The target is YchJ, a UPF0225 family protein from Salmonella choleraesuis. Its site spans helices, strands and loops, with many aromatic and aliphatic side chains interspersed with charged ones.

Target sequence: MSQPCPCGSADEYSLCCGRIVSGERVAPDPSHLMRSRYCAFVMKDADYLIKSWHPTCNAAAFRDDIIAGFANTRWLGLTIFEHTWSEAENTGYVSFIARFSEQGKTGAIIERSRFIKENGQWYYIDGTRPQLGRNDPCPCGSGKKFKKCCGQ

Starting minibinder: RTLRLVLRRSPGVLRARAVRDGREATATFRQRQSADGAVIRLRRDDDGLVELTPEDSFVSMALSVMARGIAHRLFDRLEERAR

Backbone model:
């Protein structure tokens, strides 16, 4: 059964992030890892989230908490608006908006995620707030100012 | 089940204050990763649960999901003990 990849690519999930989540393909850059992790949030795959999180972050200790935290959130889409990375320095950043609906209300998570590469694999580390002006065009592509769209 | 959650983050620590079904609890959990501190506060309005209102604080997508799960599990245990 085919489905569009939740990450927002034009491809079917099984040919896109599904290959990365299953381990058939190693994420080639931080953007592909972030897209696969977003898909794991959509599909409530705690084990993939833990596997793709750097081990020093100790996400494995929170497996049951992650599982319990999936309820009541419907993810509405992912927009990546910054991707900078260096293979030579094994570091990278992805800035994104993840839109969601919870109990009938919509919201957005806006994050600049940090990634490192170890032993040929990219791992998520942590995130900070990206630098966005309130009057900048919203990165989601709505045509509205950030403060009147995803920044509300 | 309605959960109202206030998250507070400092280096290596995420602190959650949660209200569910009229009961309040706090939870603290530790991360090993280095991170800039971030605190998101939920404010209660007259209709009950409010959405997160980030002031000068930030909690990542992953930490938000984790903190929500911690709160639900804490309240589940409290309800079991009250039986």
């Amino acid at each position: 059964m085919s489905q569009p990849c939740p990450c927002g690519s034009a491809d079917e999930y099984s040919l896109c992030c599904g290959r990365i989540v299953s381990g058939e393909r190693v994420a080639p850059d931080p953007s592909h890892l972030m897209r696969s992790r977003y898909c794991a949030f959509v599909m409530k795959d705690a084990d993939y989230l833990i596997k793709s999180w750097h081990p020093t972050c100790n996400a494995a200790a929170f497996r049951d908490d992650i599982i319990a935290g999936f309820a009541n959130t419907r993810w509405l889409g992912l927009t990546i608006f910054e991707h900078t990375w260096s293979e030579a320095e094994n570091t990278g950043y992805v800035s994104f908006i993840a839109r969601f609906s919870e109990q009938g209300k919509t919201g957005a998570i806006i994050e600049r995620s940090r990634f490192i590469k170890e032993n040929g694999q990219w791992y998520y580390i942590d995130g900070t707030r990206p630098q966005l002006g309130r009057n900048d065009p919203c990165p989601c592509g709505s045509g509205k100012k950030f403060k009147k769209c995803c920044g509300q | 089940r309605t959960l109202r959650l206030v998250l507070r983050r400092s280096p290596g620590v995420l602190r959650a204050r949660a209200v569910r079904d009229g009961r309040e609890a706090t939870a603290t959990f530790r991360q090993r990763q280095s991170a800039d501190g971030a605190v998101i506060r939920l404010r209660r309005d007259d209709d009950g649960l409010v959405e997160l209102t980030p002031e000068d604080s930030f909690v990542s997508m992953a930490l938000s999901v984790m903190a929500r799960g911690i709160a639900h599990r804490l309240f589940d245990r409290l309800e079991e003990r009250a039986r």

All structures and binding outcomes here are computer predictions, not measurements. Swaps are always in the binder, and target residues are labelled as such.

The first mutant changes leucine 3 to isoleucine, glutamate 24 to arginine, aspartate 46 to proline and isoleucine 70 to leucine. Predicted binding is essentially unchanged, so the start remains the working design. Only position 70 touches the target, and leucine merely grazes target Asp65. The binder shifts and its Arg9 pairs with that aspartate, perhaps compensating.

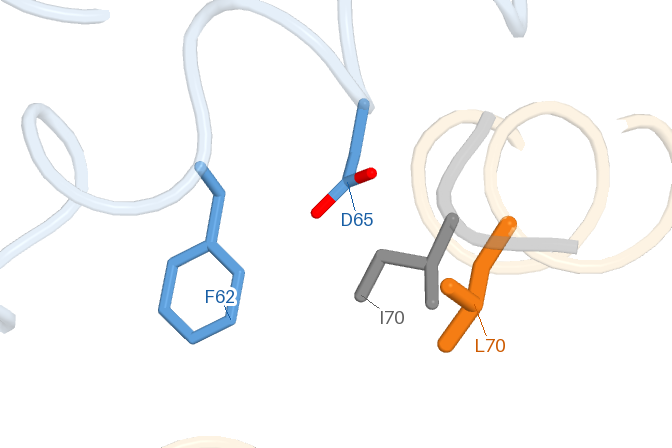
Isoleucine 70 to leucine near target Phe62 and Asp65, with the old side chain gray, the new orange and target residues blue. Each close-up shows one of several predicted models, with close polar atoms joined by dashes; the text counts only contacts that most of the models share.

Changing glutamine 33 to phenylalanine, phenylalanine 58 to asparagine, glycine 69 to tryptophan and isoleucine 70 to serine is predicted to diminish binding sharply. No reliable pose emerges. Losing Phe58's packing against target Glu111 and Gly127 through Arg129 is one possible cause.

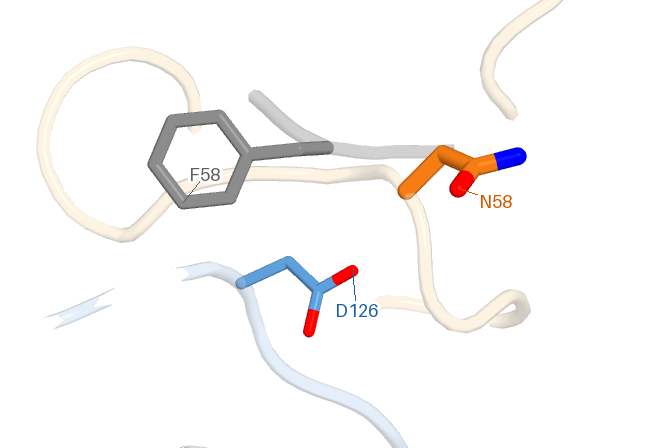
Phenylalanine 58 to asparagine, binders superimposed, with target Asp126.

Swapping glutamine 33 to isoleucine and serine 60 to lysine greatly diminishes predicted binding, leaving the binder's placement uncertain. Isoleucine cannot reproduce Gln33's hydrogen bond to the backbone of target Ile125, and lysine may crowd the serine's spot.

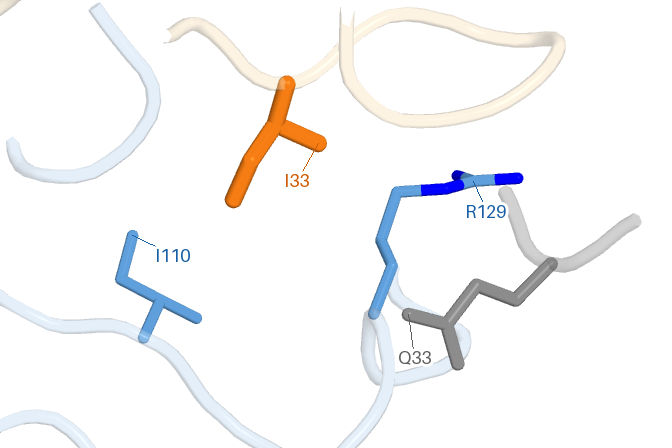
Glutamine 33 to isoleucine, binders superimposed, with target Ile110 and Arg129.

Alanine 35 to phenylalanine with phenylalanine 58 to tyrosine is predicted to boost binding slightly, and this mutant becomes the working design. Both lie in loops. Tyr58 keeps the ring's packing and adds hydrogen bonds to target Glu111 and the backbone of target Ile110. Phe35 makes no lasting contact, though either swap could contribute.

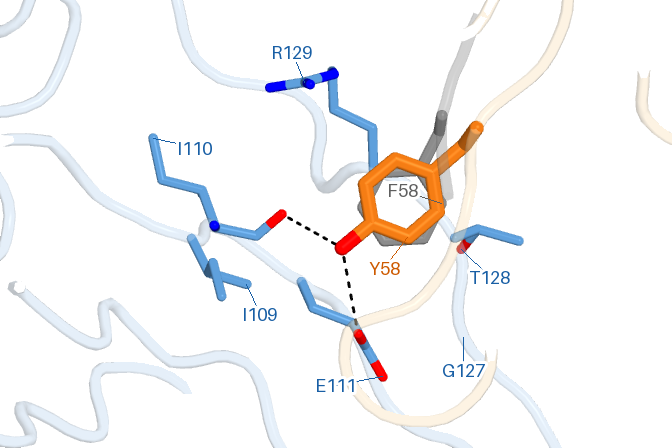
Phenylalanine 58 to tyrosine beside target Ile110, Glu111 and Arg129.

Next come phenylalanine 29 to tyrosine, arginine 30 to aspartate, arginine 32 to proline and serine 57 to glycine. Together they are predicted to boost binding, and all are kept. On its strand, Tyr29 still rests against target Phe62 and now hydrogen-bonds to target Asp65. Asp30 retains a backbone bond to target Asn58. Pro32 gives up packing on target Thr56 but may stiffen its loop, while Gly57 has no stable partner.

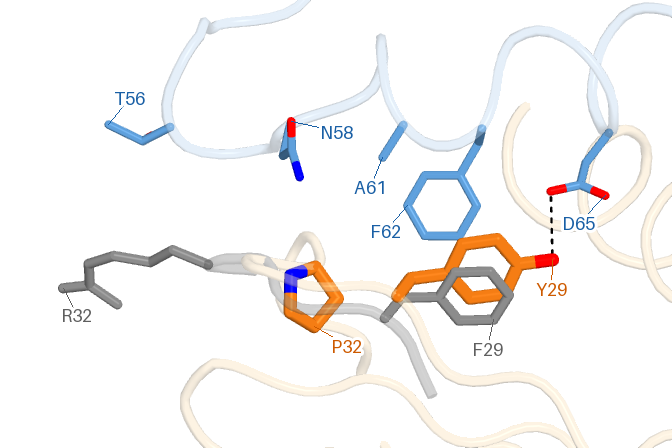
Phenylalanine 29 to tyrosine and arginine 32 to proline, with target Thr56, Phe62 and Asp65.

With tyrosine 29 to phenylalanine, aspartate 30 to arginine, glutamine 31 to tyrosine and tyrosine 58 to phenylalanine, predicted binding holds about level, and the working design stands. Hydrogen bonds disappear at each position, but rings persist at 29 and 58, and Tyr31 meets target Phe62. The hydroxyls may be dispensable, or new packing may offset their loss.

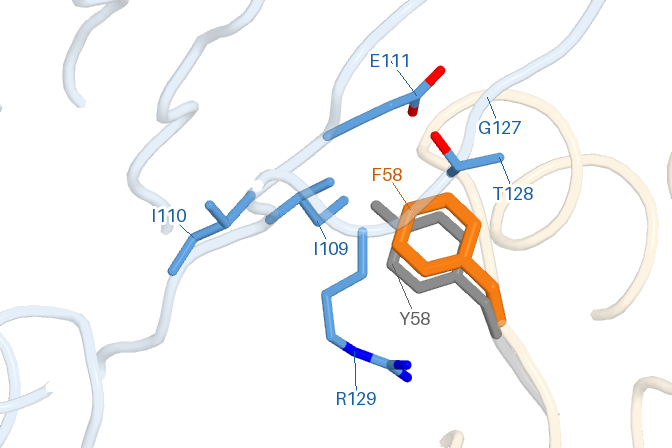
Tyrosine 58 to phenylalanine beside target Ile110, Glu111 and Arg129.

A mutant combining leucine 14 to phenylalanine, aspartate 30 to leucine, valine 65 to tyrosine and arginine 73 to tyrosine is predicted to diminish binding severely. It has no dependable pose. The helical Val65 had nestled among target Phe41, Ile66, Gly69 and Phe70, where tyrosine may be too large.

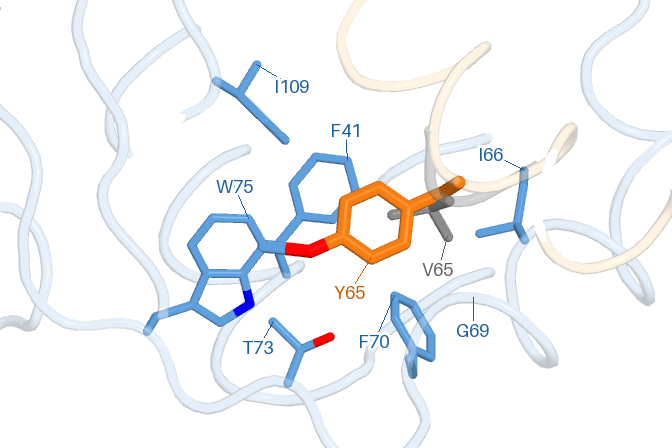
Valine 65 to tyrosine among target Phe41, Ile66 and Phe70.

Serine 34 to histidine, tyrosine 58 to phenylalanine, methionine 66 to serine and glutamate 80 to arginine are together predicted to diminish binding. His34 gains hydrogen bonds to target Asp126 and Gly127, but little Ser66 cannot replace methionine's packing against target Trp53, Phe62 and Ile66. That loss plausibly matters most, since Phe58 was tolerated earlier and position 80 makes no steady contact.

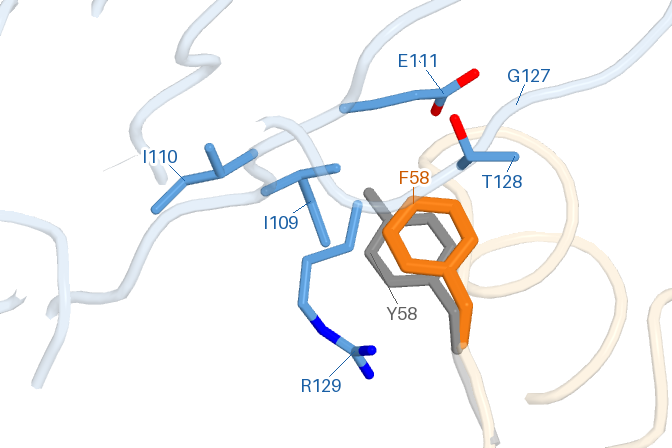
Tyrosine 58 to phenylalanine with target Glu111, Gly127 and Thr128.

Changing tyrosine 29 to arginine, tyrosine 58 to lysine, methionine 61 to phenylalanine and arginine 68 to tyrosine diminishes predicted binding drastically. Without a trustworthy pose, only the old contacts offer clues. The swaps remove interface rings and Arg68's salt bridge to target Glu102. Rigid phenylalanine may also fit poorly in Met61's pocket, lined by target Tyr38, Phe41, Trp75, Phe96, Ala98 and Ile109.

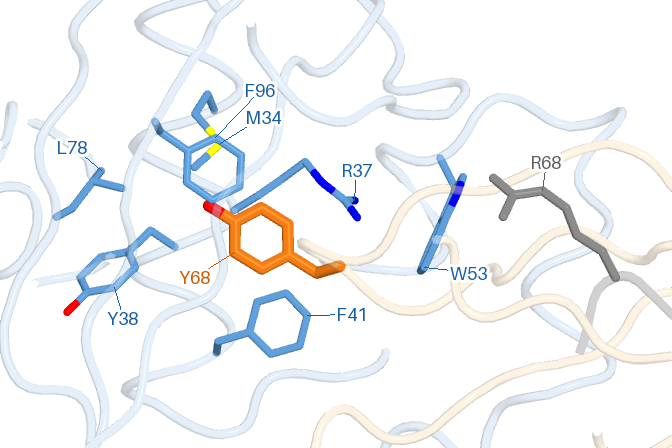
Arginine 68 to tyrosine, binders superimposed, with target Arg37, Tyr38 and Phe41.

Another mutant carries tyrosine 29 to asparagine, alanine 62 to tryptophan, valine 65 to phenylalanine and isoleucine 70 to lysine. These swaps are predicted to diminish binding greatly, and the binder cannot be placed with confidence. Large rings at 62 and 65 may overfill the space between its helix and target Trp53 and Phe41.

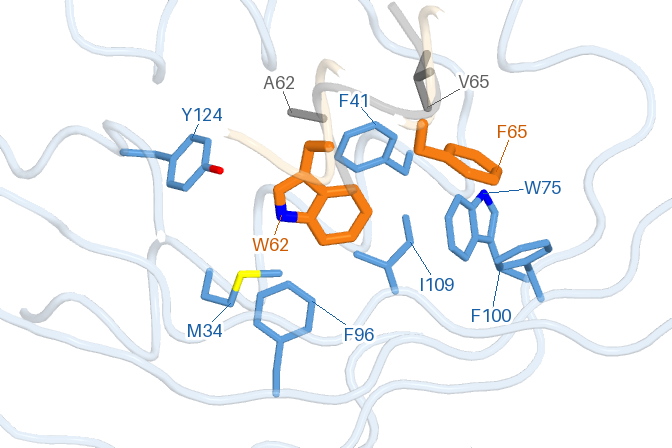
Alanine 62 to tryptophan and valine 65 to phenylalanine, with target Phe41, Trp75 and Tyr124.

Now take arginine 15 to threonine, aspartate 46 to proline, alanine 62 to glutamate and methionine 66 to isoleucine. The set is predicted to boost binding and enters the working design. Glu62 keeps alanine's contact with target Trp53, adding a salt bridge to target Arg37 and a hydrogen bond to target Tyr124. These may outweigh repulsion from nearby target Glu111. The binder's Ile66 preserves methionine's hydrophobic contacts, and its Phe35 now reaches target Trp53. Positions 15 and 46 have no lasting partners.

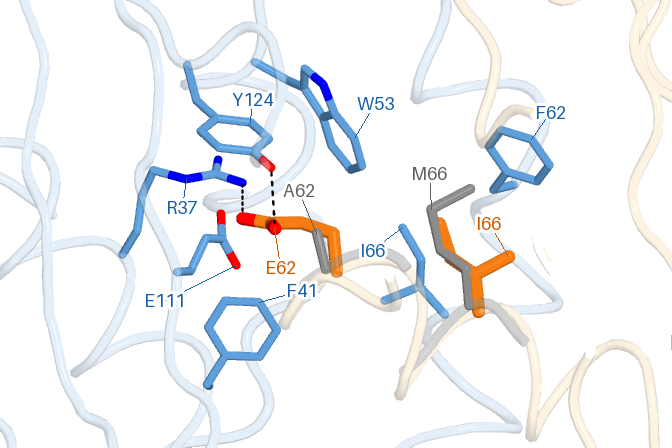
Alanine 62 to glutamate and methionine 66 to isoleucine, with target Arg37, Trp53 and Tyr124.

Valine 19 to threonine plus histidine 72 to tyrosine is predicted to diminish binding. Local contacts do not explain this: position 19 stays off the interface, and either ring at 72 only brushes the target. Elsewhere, Phe35 loses its packing.

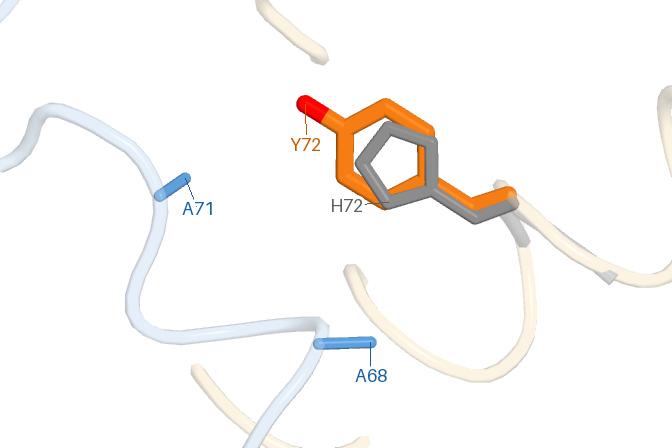
Histidine 72 to tyrosine near target Ala68 and Ala71.

Pairing phenylalanine 35 to valine with glutamate 51 to aspartate diminishes expected binding. Asp51 maintains the salt bridge to target Lys105. Val35 still touches target Phe62 but no longer target Trp53, suggesting that the ring's reach is useful.

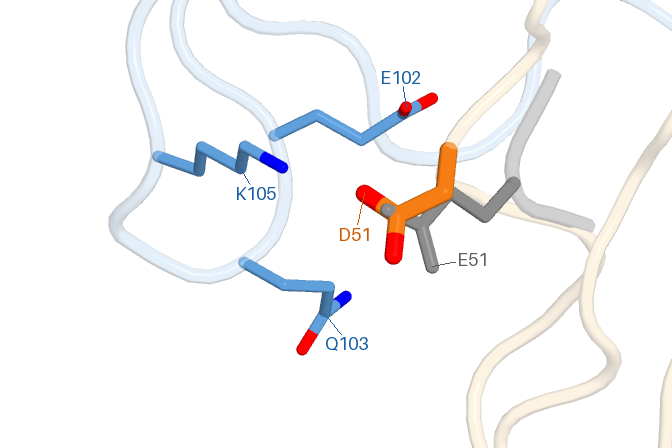
Glutamate 51 to aspartate with target Glu102, Gln103 and Lys105.

Swapping aspartate 30 to isoleucine and valine 65 to asparagine is predicted to diminish binding. Position 30 loses its backbone bond to target Asn58. Asn65 finds hydrogen bonds to the backbone of target Ile66 and Phe70, but these may not repay the cost of stripping water from an amide.

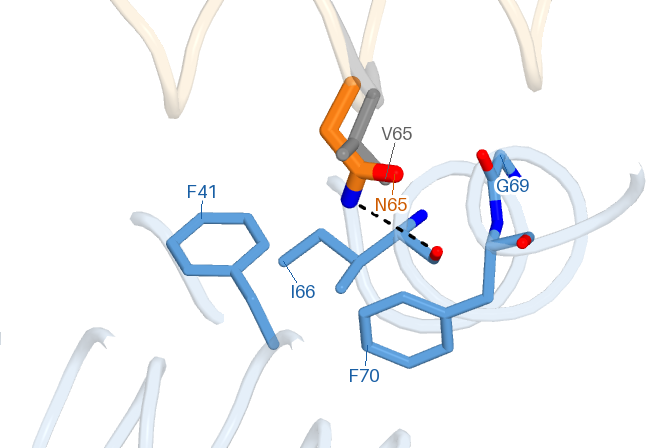
Valine 65 to asparagine among target Phe41, Ile66, Gly69 and Phe70.

Valine 13 to arginine, phenylalanine 35 to leucine, aspartate 45 to threonine and methionine 61 to proline are predicted to diminish binding steeply. No convincing pose is found. Proline probably leaves methionine's pocket underfilled, and it may disturb the backbone hydrogen bond to target Glu111.

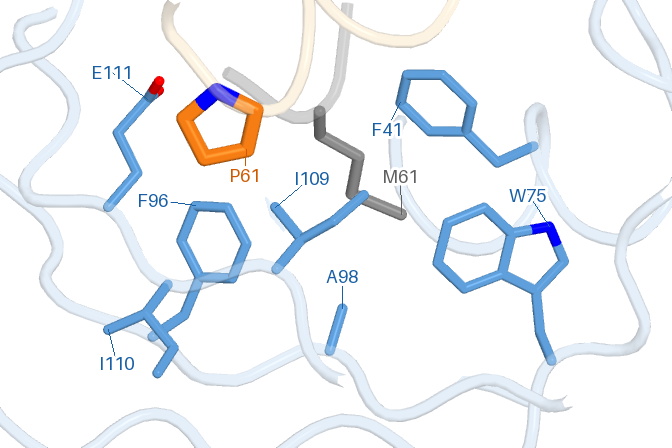
Methionine 61 to proline with target Phe41, Trp75, Phe96 and Glu111.

The best design overall is the mutant that introduced Glu62, and it is predicted to bind far better than the start, with moderate confidence in its interface. It also carries Thr15, Tyr29, Asp30, Pro32, Phe35, Pro46, Gly57, Tyr58 and Ile66.

Final sequence: RTLRLVLRRSPGVLTARAVRDGREATATYDQPQSFDGAVIRLRRDPDGLVELTPEDGYVSMELSVIARGIAHRLFDRLEERAR

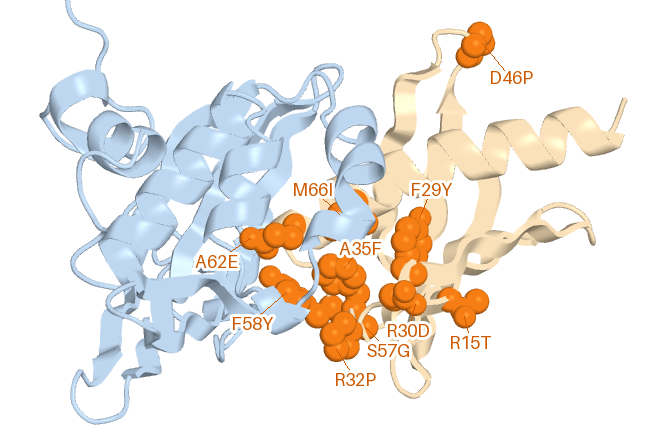
The final complex, with the target pale blue, the binder pale orange and side chains that differ from the start as orange spheres.

Because swaps came in groups, the preferences of individual positions are inferences. The predictions favor a binder helix with flexible Met61 in the aromatic pocket, compact nonpolar Val65 beside target Phe41, and methionine or isoleucine at 66 against target Trp53 and Phe62. Around this core they favor aromatic rings at 29, 35 and 58, glutamate at 62 facing target Arg37, and complementary charges at 51, 68 and 73 for target Lys105, Glu102 and Asp65. They disfavor combinations that put bulky rings at 61, 62 or 65, proline at 61, or small polar side chains at 65 or 66, or that remove the ring at 58.